Side chains at a nanobody interface with an ABM domain-containing protein

A lone proline stood among the helical residues of the site studied here, on an ABM domain-containing protein. Leucines and aromatic rings shared the surface with lysines and other polar side chains, and a few strand residues completed it. The binder was a nanobody of 118 residues. Every verdict on binding came from a prediction about the interface, and the structures too were computed rather than measured.

Target sequence: MSWKPVVRMAELEIDPGAIETYRALLAEEIEASVALEDGVLSLNAVSIRDNPNKIRILEVYANREAYEAHLQTPHFLKYKTETSGMVTALTLIDVDPIAMRSKP

Starting nanobody: QVQLQESGGGLVQPGGSLRLSCAASGFISEDSVMSWVRQAPGEGREWVSSIDLSGGTIYYADSVKGRFTIARDNVKNTLYLLMDSLKSDDTAVYYCARFYNDKHNISWGQGTQVTVSS

Predicted complex (target, then binder):
Amino acid sequence: MSWKPVVRMAELEIDPGAIETYRALLAEEIEASVALEDGVLSLNAVSIRDNPNKIRILEVYANREAYEAHLQTPHFLKYKTETSGMVTALTLIDVDPIAMRSKP
Amino acid sequence: QVQLQESGGGLVQPGGSLRLSCAASGFISEDSVMSWVRQAPGEGREWVSSIDLSGGTIYYADSVKGRFTIARDNVKNTLYLLMDSLKSDDTAVYYCARFYNDKHNISWGQGTQVTVSS
Repeated sequence: MSWKPVVRMAELEIDPGAIETYRALLAEEIEASVALEDGVLSLNAVSIRDNPNKIRILEVYANREAYEAHLQTPHFLKYKTETSGMVTALTLIDVDPIAMRSKP
Repeated sequence: QVQLQESGGGLVQPGGSLRLSCAASGFISEDSVMSWVRQAPGEGREWVSSIDLSGGTIYYADSVKGRFTIARDNVKNTLYLLMDSLKSDDTAVYYCARFYNDKHNISWGQGTQVTVSS
């Protein structure tokens, strides 16, 4: 892991009529991003149990350059254009890690 | 805000060709991505192609690779989609979109109808 990771929290609200399609497109984008981009270290997406249209994504990139490159990839562009009419709110929050651990 | 206006759609037989245009009014920054997106009747939006203005990198969906070409004319502030070897599955309303990377916003045109039918 690089010494200067970029960590962001994405908070989304999704049109209830589109949630099934949105989840499929998000999963596709996340799988492609982690598989194809060495600089995408982790993407973890969840929905709120009692409000499944609220999505939270913890995003970890190796550095700023990796983050900016991610936004220009075809899999990100596909995801963003195809979900544009489904997303009713988006907040991107820069965060500072306190502890980020995973088992091997 | 940039306004986008598509044109060039129409009726064409299978195997035919069309050129779509997207005229942009207003300033387009170098960090913009311009895209073509289509929507067939009863379907969701399908991404077709993008051009990254910062580096000129071009991407195509697998369904159109080798048949469609995205291009731009900086002097006329116009984006093109050159469509060859058209199939009935290409029938859709085609939209031009401008993607703002730093704001994660998308501006959409009104669309132009392409119909591929014998």

Numbering runs sequentially along each chain and follows no antibody scheme. In the starting model, the binder's Val33 in CDR1 touched target Leu77, and Tyr59 in CDR2 lay against target Pro74 and Leu77. From CDR3, Phe99 met target Leu77 and Lys80, His104 reached target Tyr67 and Leu92, and Ile106 covered target Lys80 and Thr81. Framework residues Val37, Trp47 and Trp108 lined the target stretch from Lys78 to Ser84. All substitutions were made in the binder, each step starting from the best design so far.

D31N with H104Q rendered the nanobody a stronger predicted binder. Position 31 in CDR1 made no lasting contact in either form. In CDR3, Gln104 kept the histidine's hydrogen bond to target Tyr67 and its packing against Leu92, and added hydrogen bonding to target Lys80, partly through backbone. A flexible amide that both donates and accepts may have suited this spot, although removing the charge at 31 could also have mattered. Both substitutions were carried forward.

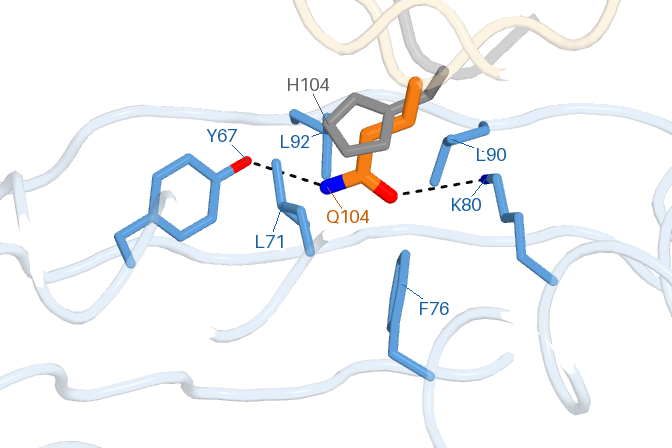
H104Q is shown near target Tyr67, Lys80 and Leu92, with the old side chain gray, the new one orange and target residues blue. Dashes in these pictures mark polar contacts in a single prediction; only those that persist from model to model count as bonds in the text.

When D52N and Y59T were made in CDR2, the best design so far remained the better predicted binder. Asn52 packed and hydrogen-bonded with target Gln72, which the aspartate had only grazed, and Thr59 still touched target Pro74. However, hydrogen bonds from Gln104 to target Lys80 and from Trp108 to target Ser84 disappeared, suggesting that the local gain had a cost elsewhere.

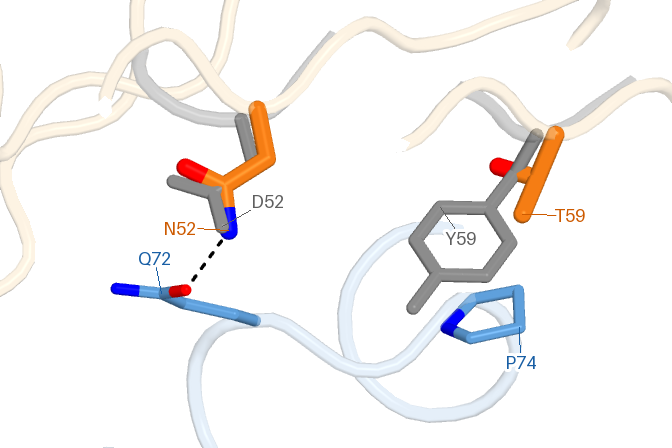
Y59T and D52N are shown with target Gln72 and Pro74.

In the mutant carrying Y59M and I106Y, predicted binding was greatly diminished. Met59 reached target Leu77 as well as Pro74. In CDR3, Tyr106 hydrogen-bonded to target Thr81 but gave up the isoleucine's contact with Lys80. Nearby, Trp108 lost its packing against target Thr81 and its bond to Ser84, so the larger ring may have disturbed its neighbour.

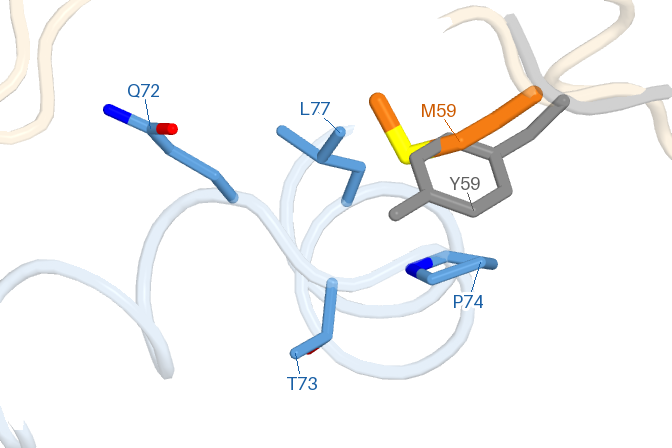
Y59M is shown beside target Gln72, Thr73, Pro74 and Leu77.

N31T and S50I were predicted to make the nanobody bind far worse. The complex could not be modelled reliably, leaving no new contacts to interpret. Ser50 in CDR2 had only brushed target Leu77, and one possibility is that its position had no room for a branched side chain.

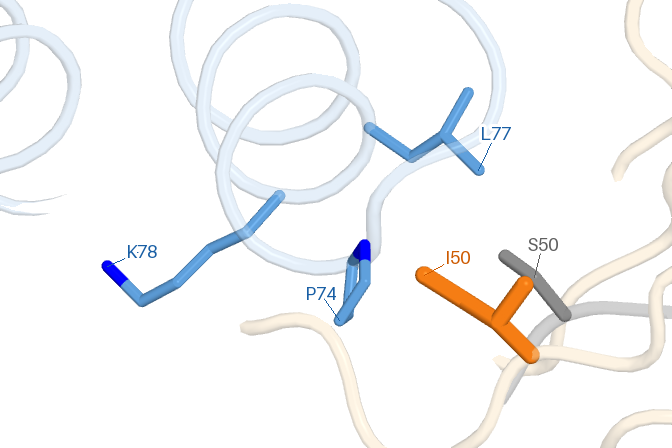
S50I is shown with target Pro74, Leu77 and Lys78.

N101I with Q104H, both in CDR3, rendered predicted binding stronger. Asn101 had touched target Leu71, whereas Ile101 covered both Leu71 and Gln72. The binder's Leu53 also settled against that glutamine and formed a backbone hydrogen bond with it. The restored His104 kept target Tyr67 and Leu92 and added Phe76, while both it and Ile106 lacked the earlier contacts with target Lys80. A nonpolar partner for Leu71 plausibly helped, though neither substitution was tested alone. Both were carried forward.

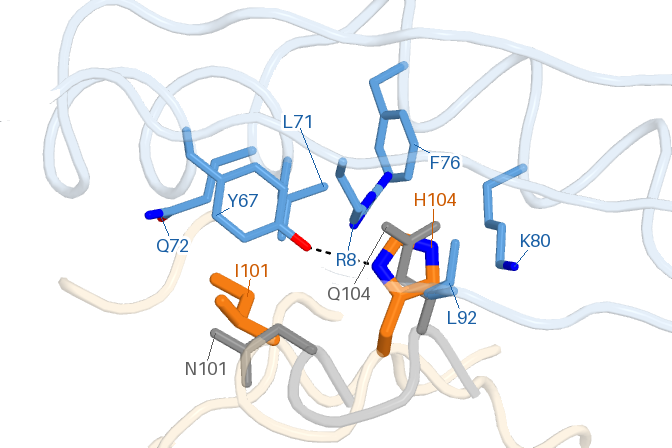
Q104H and N101I are shown among target Tyr67, Leu71, Gln72, Phe76, Lys80 and Leu92.

With Y59L and A97H in place, the best design so far stayed well ahead in predicted binding. Leu59 spread over target Gln72, Thr73, Pro74 and Leu77. His97 in CDR3 reached target Thr81 and Ser84, where alanine had made no stable contact. Yet the binder shifted, and Val33 lost target Gln72 and Leu77. The new contacts apparently did not repay the disturbance of established ones.

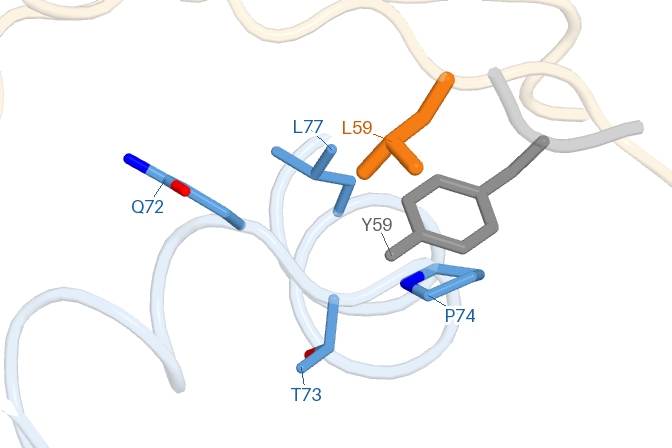
Y59L is shown beside target Gln72, Thr73, Pro74 and Leu77.

The F99I and H104E mutant showed diminished binding in the prediction. Glu104 formed a salt bridge with target Arg8 and kept the hydrogen bond to Tyr67. Phe99, however, had rested against target Leu71, Phe76 and Lys80, whereas Ile99 merely skimmed Leu77 and Thr81. Losing the ring's broad packing may have outweighed the new charge pair.

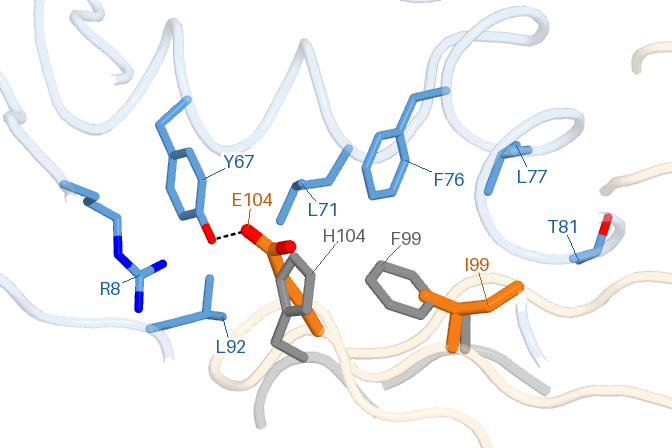
H104E and F99I are shown with target Arg8, Tyr67, Leu71, Phe76 and Leu92.

Y59F and F99M made the nanobody bind worse, as computed. Phe59 still lay against target Pro74 without the hydroxyl. Met99 held target Phe76 but let go of Leu71 and Lys80, and Leu53 came away from target Gln72. A flexible chain seemed an incomplete replacement for the ring at 99, though the missing hydroxyl could have contributed.

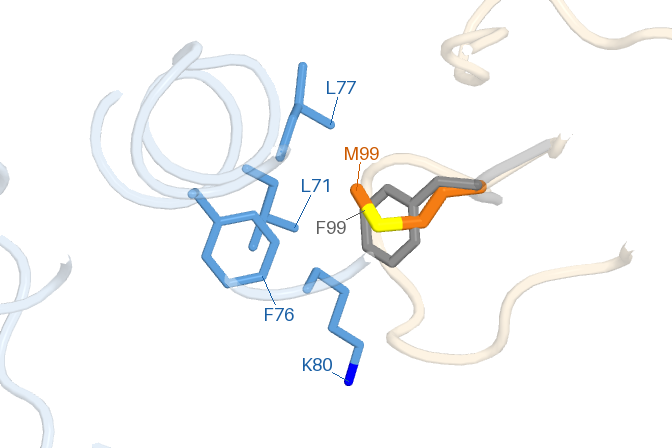
F99M is shown among target Leu71, Phe76, Leu77 and Lys80.

Y59V with I106G rendered the design a far weaker predicted binder. Val59 retained target Pro74, but Gly106 had no side chain to lay against target Thr81. The binder moved, and Val33 and Leu53 both lost target Gln72. Shrinking these residues together probably removed support for the original orientation.

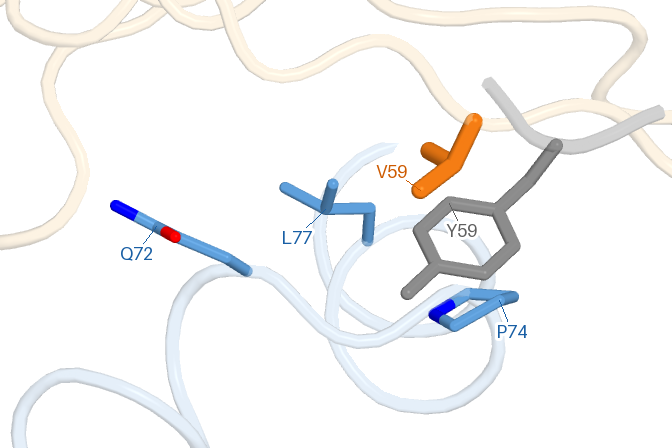
Y59V is shown with target Gln72, Pro74 and Leu77.

Once S35H and F99W were introduced, the best design so far was predicted to be much the better binder. His35 in CDR1 met target Leu77 and Thr81, where serine had hardly reached, and Trp99 kept the phenylalanine's partners while adding target Leu77. Meanwhile Val33 and Leu53 parted from target Gln72. Extra bulk in the middle may have pried that edge away.

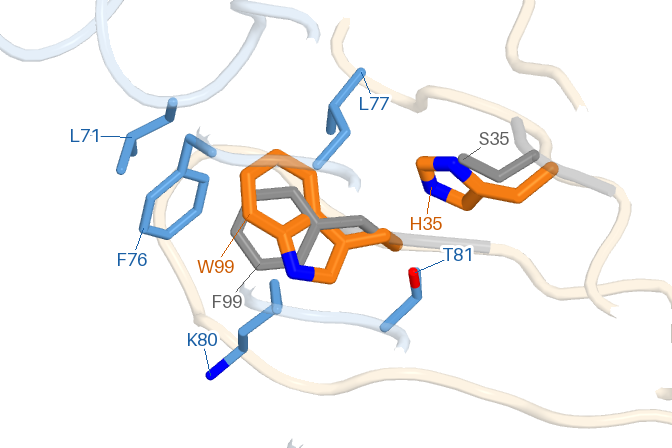
F99W and S35H are shown with target Leu71, Phe76, Leu77, Lys80 and Thr81.

For the mutant with D52R and Y59R, modelled binding fell sharply. Arg52 lay against target Gln72, and Arg59 bonded to that residue's backbone while touching Pro74 and Leu77. The binder changed position, and Val33 lost its target contacts. Long, positive side chains may have been hard to accommodate near a helix already bearing lysines.

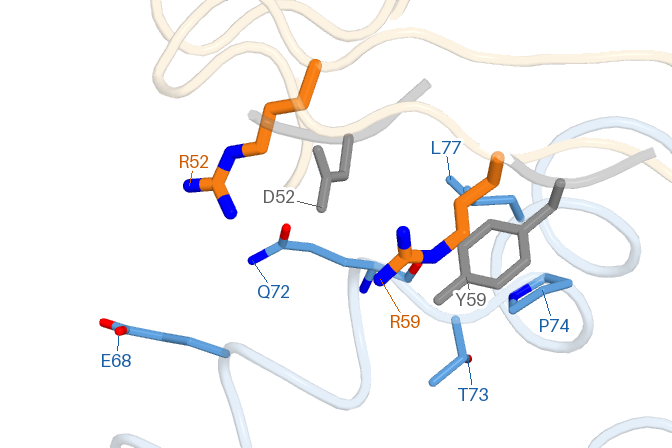
Y59R and D52R are shown near target Glu68, Gln72, Pro74 and Leu77.

D52G and L53I in CDR2 made no appreciable difference to predicted binding. Glycine, like aspartate, scarcely met target Gln72. Ile53 kept the packing against it but lost the backbone hydrogen bond, which suggested that losing this bond alone did not explain the declines in other steps. The pair was not carried forward.

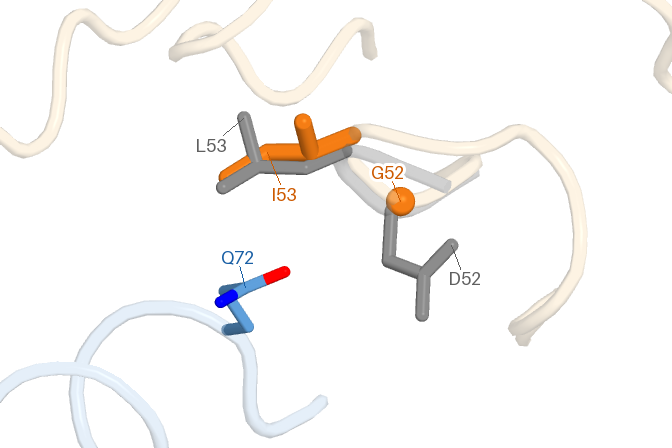
L53I and D52G are shown beside target Gln72.

V33L with Y59N rendered expected binding far weaker. Leu33 kept the valine's partners, target Gln72 and Leu77, and Asn59 touched target Pro74 while bonding to the backbone of Gln72. Elsewhere, Leu53 lost target Gln72, and Trp47 traded packing against target Glu82 for Leu77 and Thr81. These rearrangements did not clearly explain so large a drop.

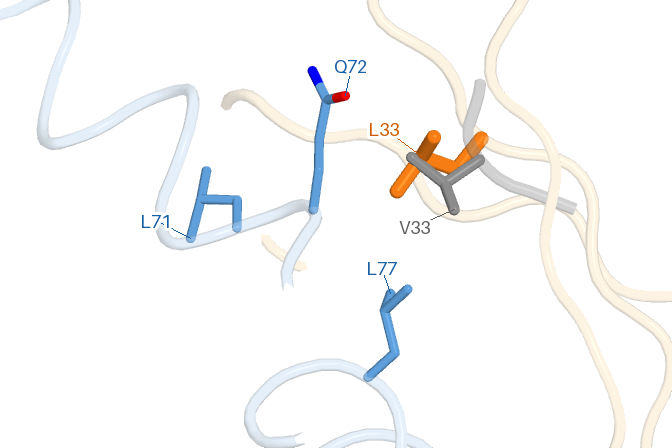
V33L is shown with target Leu71, Gln72 and Leu77.

When S50D and I106V went in, the best design so far kept a wide lead in predicted binding. No trustworthy arrangement of the complex emerged, so any explanation was tentative. Aspartate would have brought a charge near the nonpolar target Leu77, and valine would have offered less surface to target Thr81.

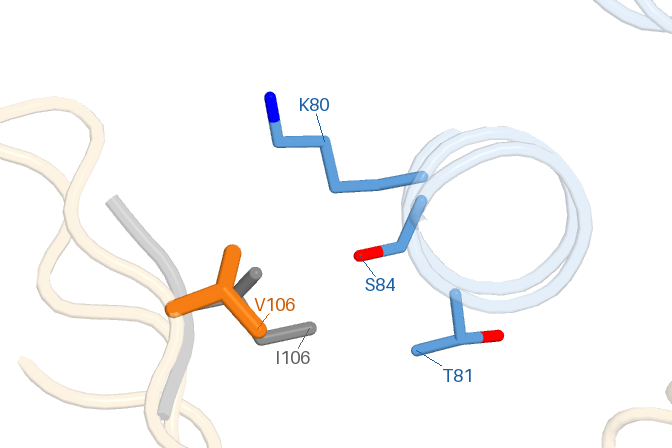
I106V is shown near target Lys80, Thr81 and Ser84, with the variant laid onto the earlier design's pose.

The mutant bearing S50V and Y59H had greatly diminished predicted binding. Its placement was too uncertain to show whether His59 preserved the tyrosine's contact with target Pro74. Isoleucine, aspartate and valine at binder position 50 had each accompanied such uncertainty, hinting that the small serine mattered despite its slight contact.

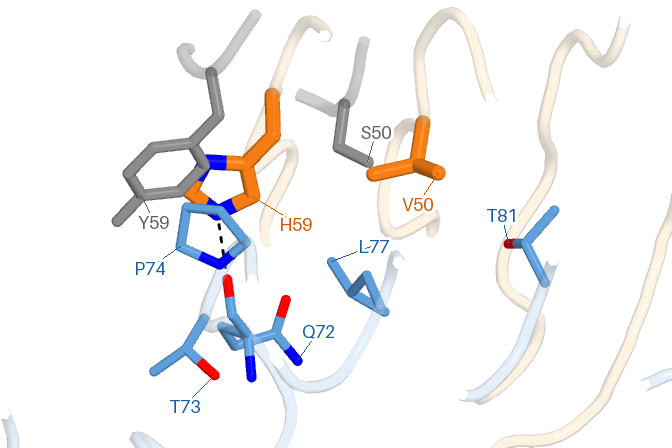
Y59H and S50V are shown with target Gln72, Pro74, Leu77 and Thr81.

V33A and F99I were computed to make the nanobody bind far worse. Ala33 retained target Leu77 but no longer reached Gln72. Ile99 settled against target Leu77 and Thr81, abandoning the ring's contacts with Leu71, Phe76 and Lys80. Together, the smaller side chains probably left the centre of the interface underfilled.

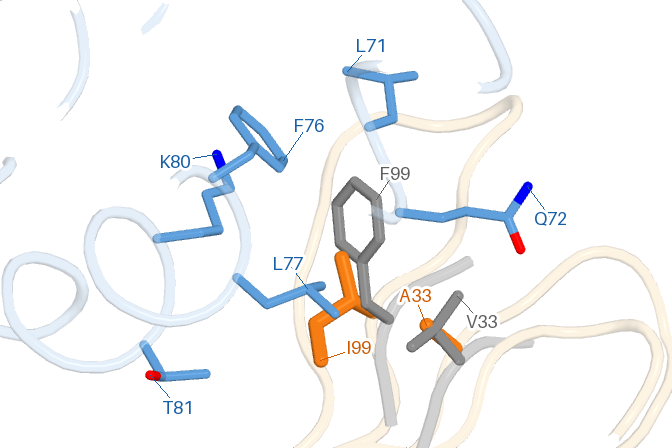
F99I and V33A are shown among target Leu71, Gln72, Phe76, Leu77, Lys80 and Thr81.

D52L with I106N rendered the binder much less potent in the prediction. Leu52 gained packing against target Gln72, but Asn106 left target Thr81 and only grazed Lys80 and Ser84, and the binder shifted. A polar amide was probably a poor substitute for isoleucine against the threonine's nonpolar surface.

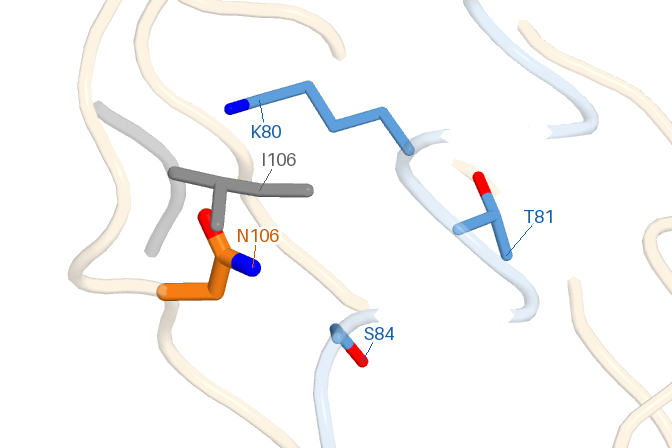
I106N is shown near target Lys80, Thr81 and Ser84.

After V33M and H104L were made, the best design so far was still the better predicted binder. Met33 kept target Leu77 but lost Gln72. Leu104 touched target Leu90 instead of Phe76 and Leu92, and its side chain could not hydrogen-bond to target Tyr67. That missing polar partner may have contributed, as may Phe99's separation from target Leu71.

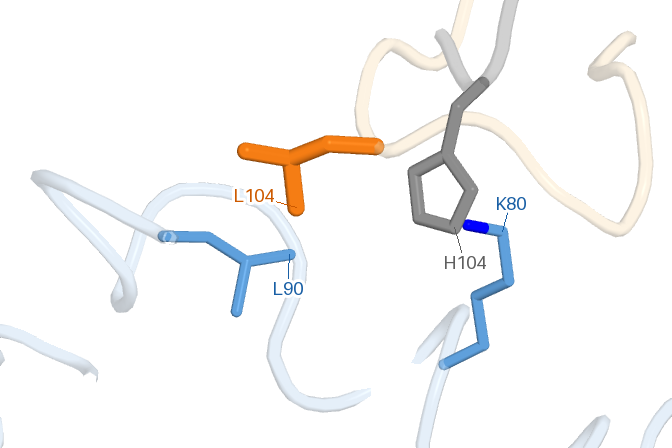
H104L is shown with target Lys80 and Leu90, with the old binder laid onto the new pose.

The best design overall came from the step that combined N101I and Q104H. Because position 104 had returned to histidine, it differed from the start only by D31N and N101I. It was predicted to bind far better than the start, and its interface was modelled with confidence.

Final nanobody: QVQLQESGGGLVQPGGSLRLSCAASGFISENSVMSWVRQAPGEGREWVSSIDLSGGTIYYADSVKGRFTIARDNVKNTLYLLMDSLKSDDTAVYYCARFYIDKHNISWGQGTQVTVSS

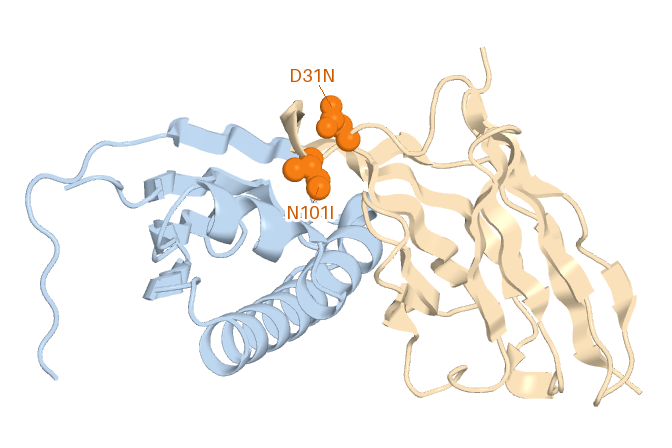
The whole final complex is shown with the target pale blue, the binder pale orange and the side chains that differ from the start as orange spheres.

The predictions favored a closely fitted, mostly nonpolar surface against the target's helical residues, although paired substitutions left each position's share uncertain. In CDR3, that meant phenylalanine at 99 against target Leu71, Phe76 and Lys80, isoleucine at 101 against target Leu71 and Gln72, and isoleucine at 106 against target Thr81. Position 104 was suited by histidine or glutamine, each able to hydrogen-bond to target Tyr67. The favored designs also kept Val33 against target Leu77, Tyr59 against target Pro74 and a small serine at 50. Framework Val37, Trp47 and Trp108 supported the interface but were never varied, while positions 52 and 53 tolerated glycine and isoleucine together.

The predictions argued against enlarging binder residue 50, resizing 33, 99 or 106, replacing Tyr59, or removing the hydrogen-bonding group at 104. They also gave little reward to added bulk or charge that made new contacts at the expense of the existing fit.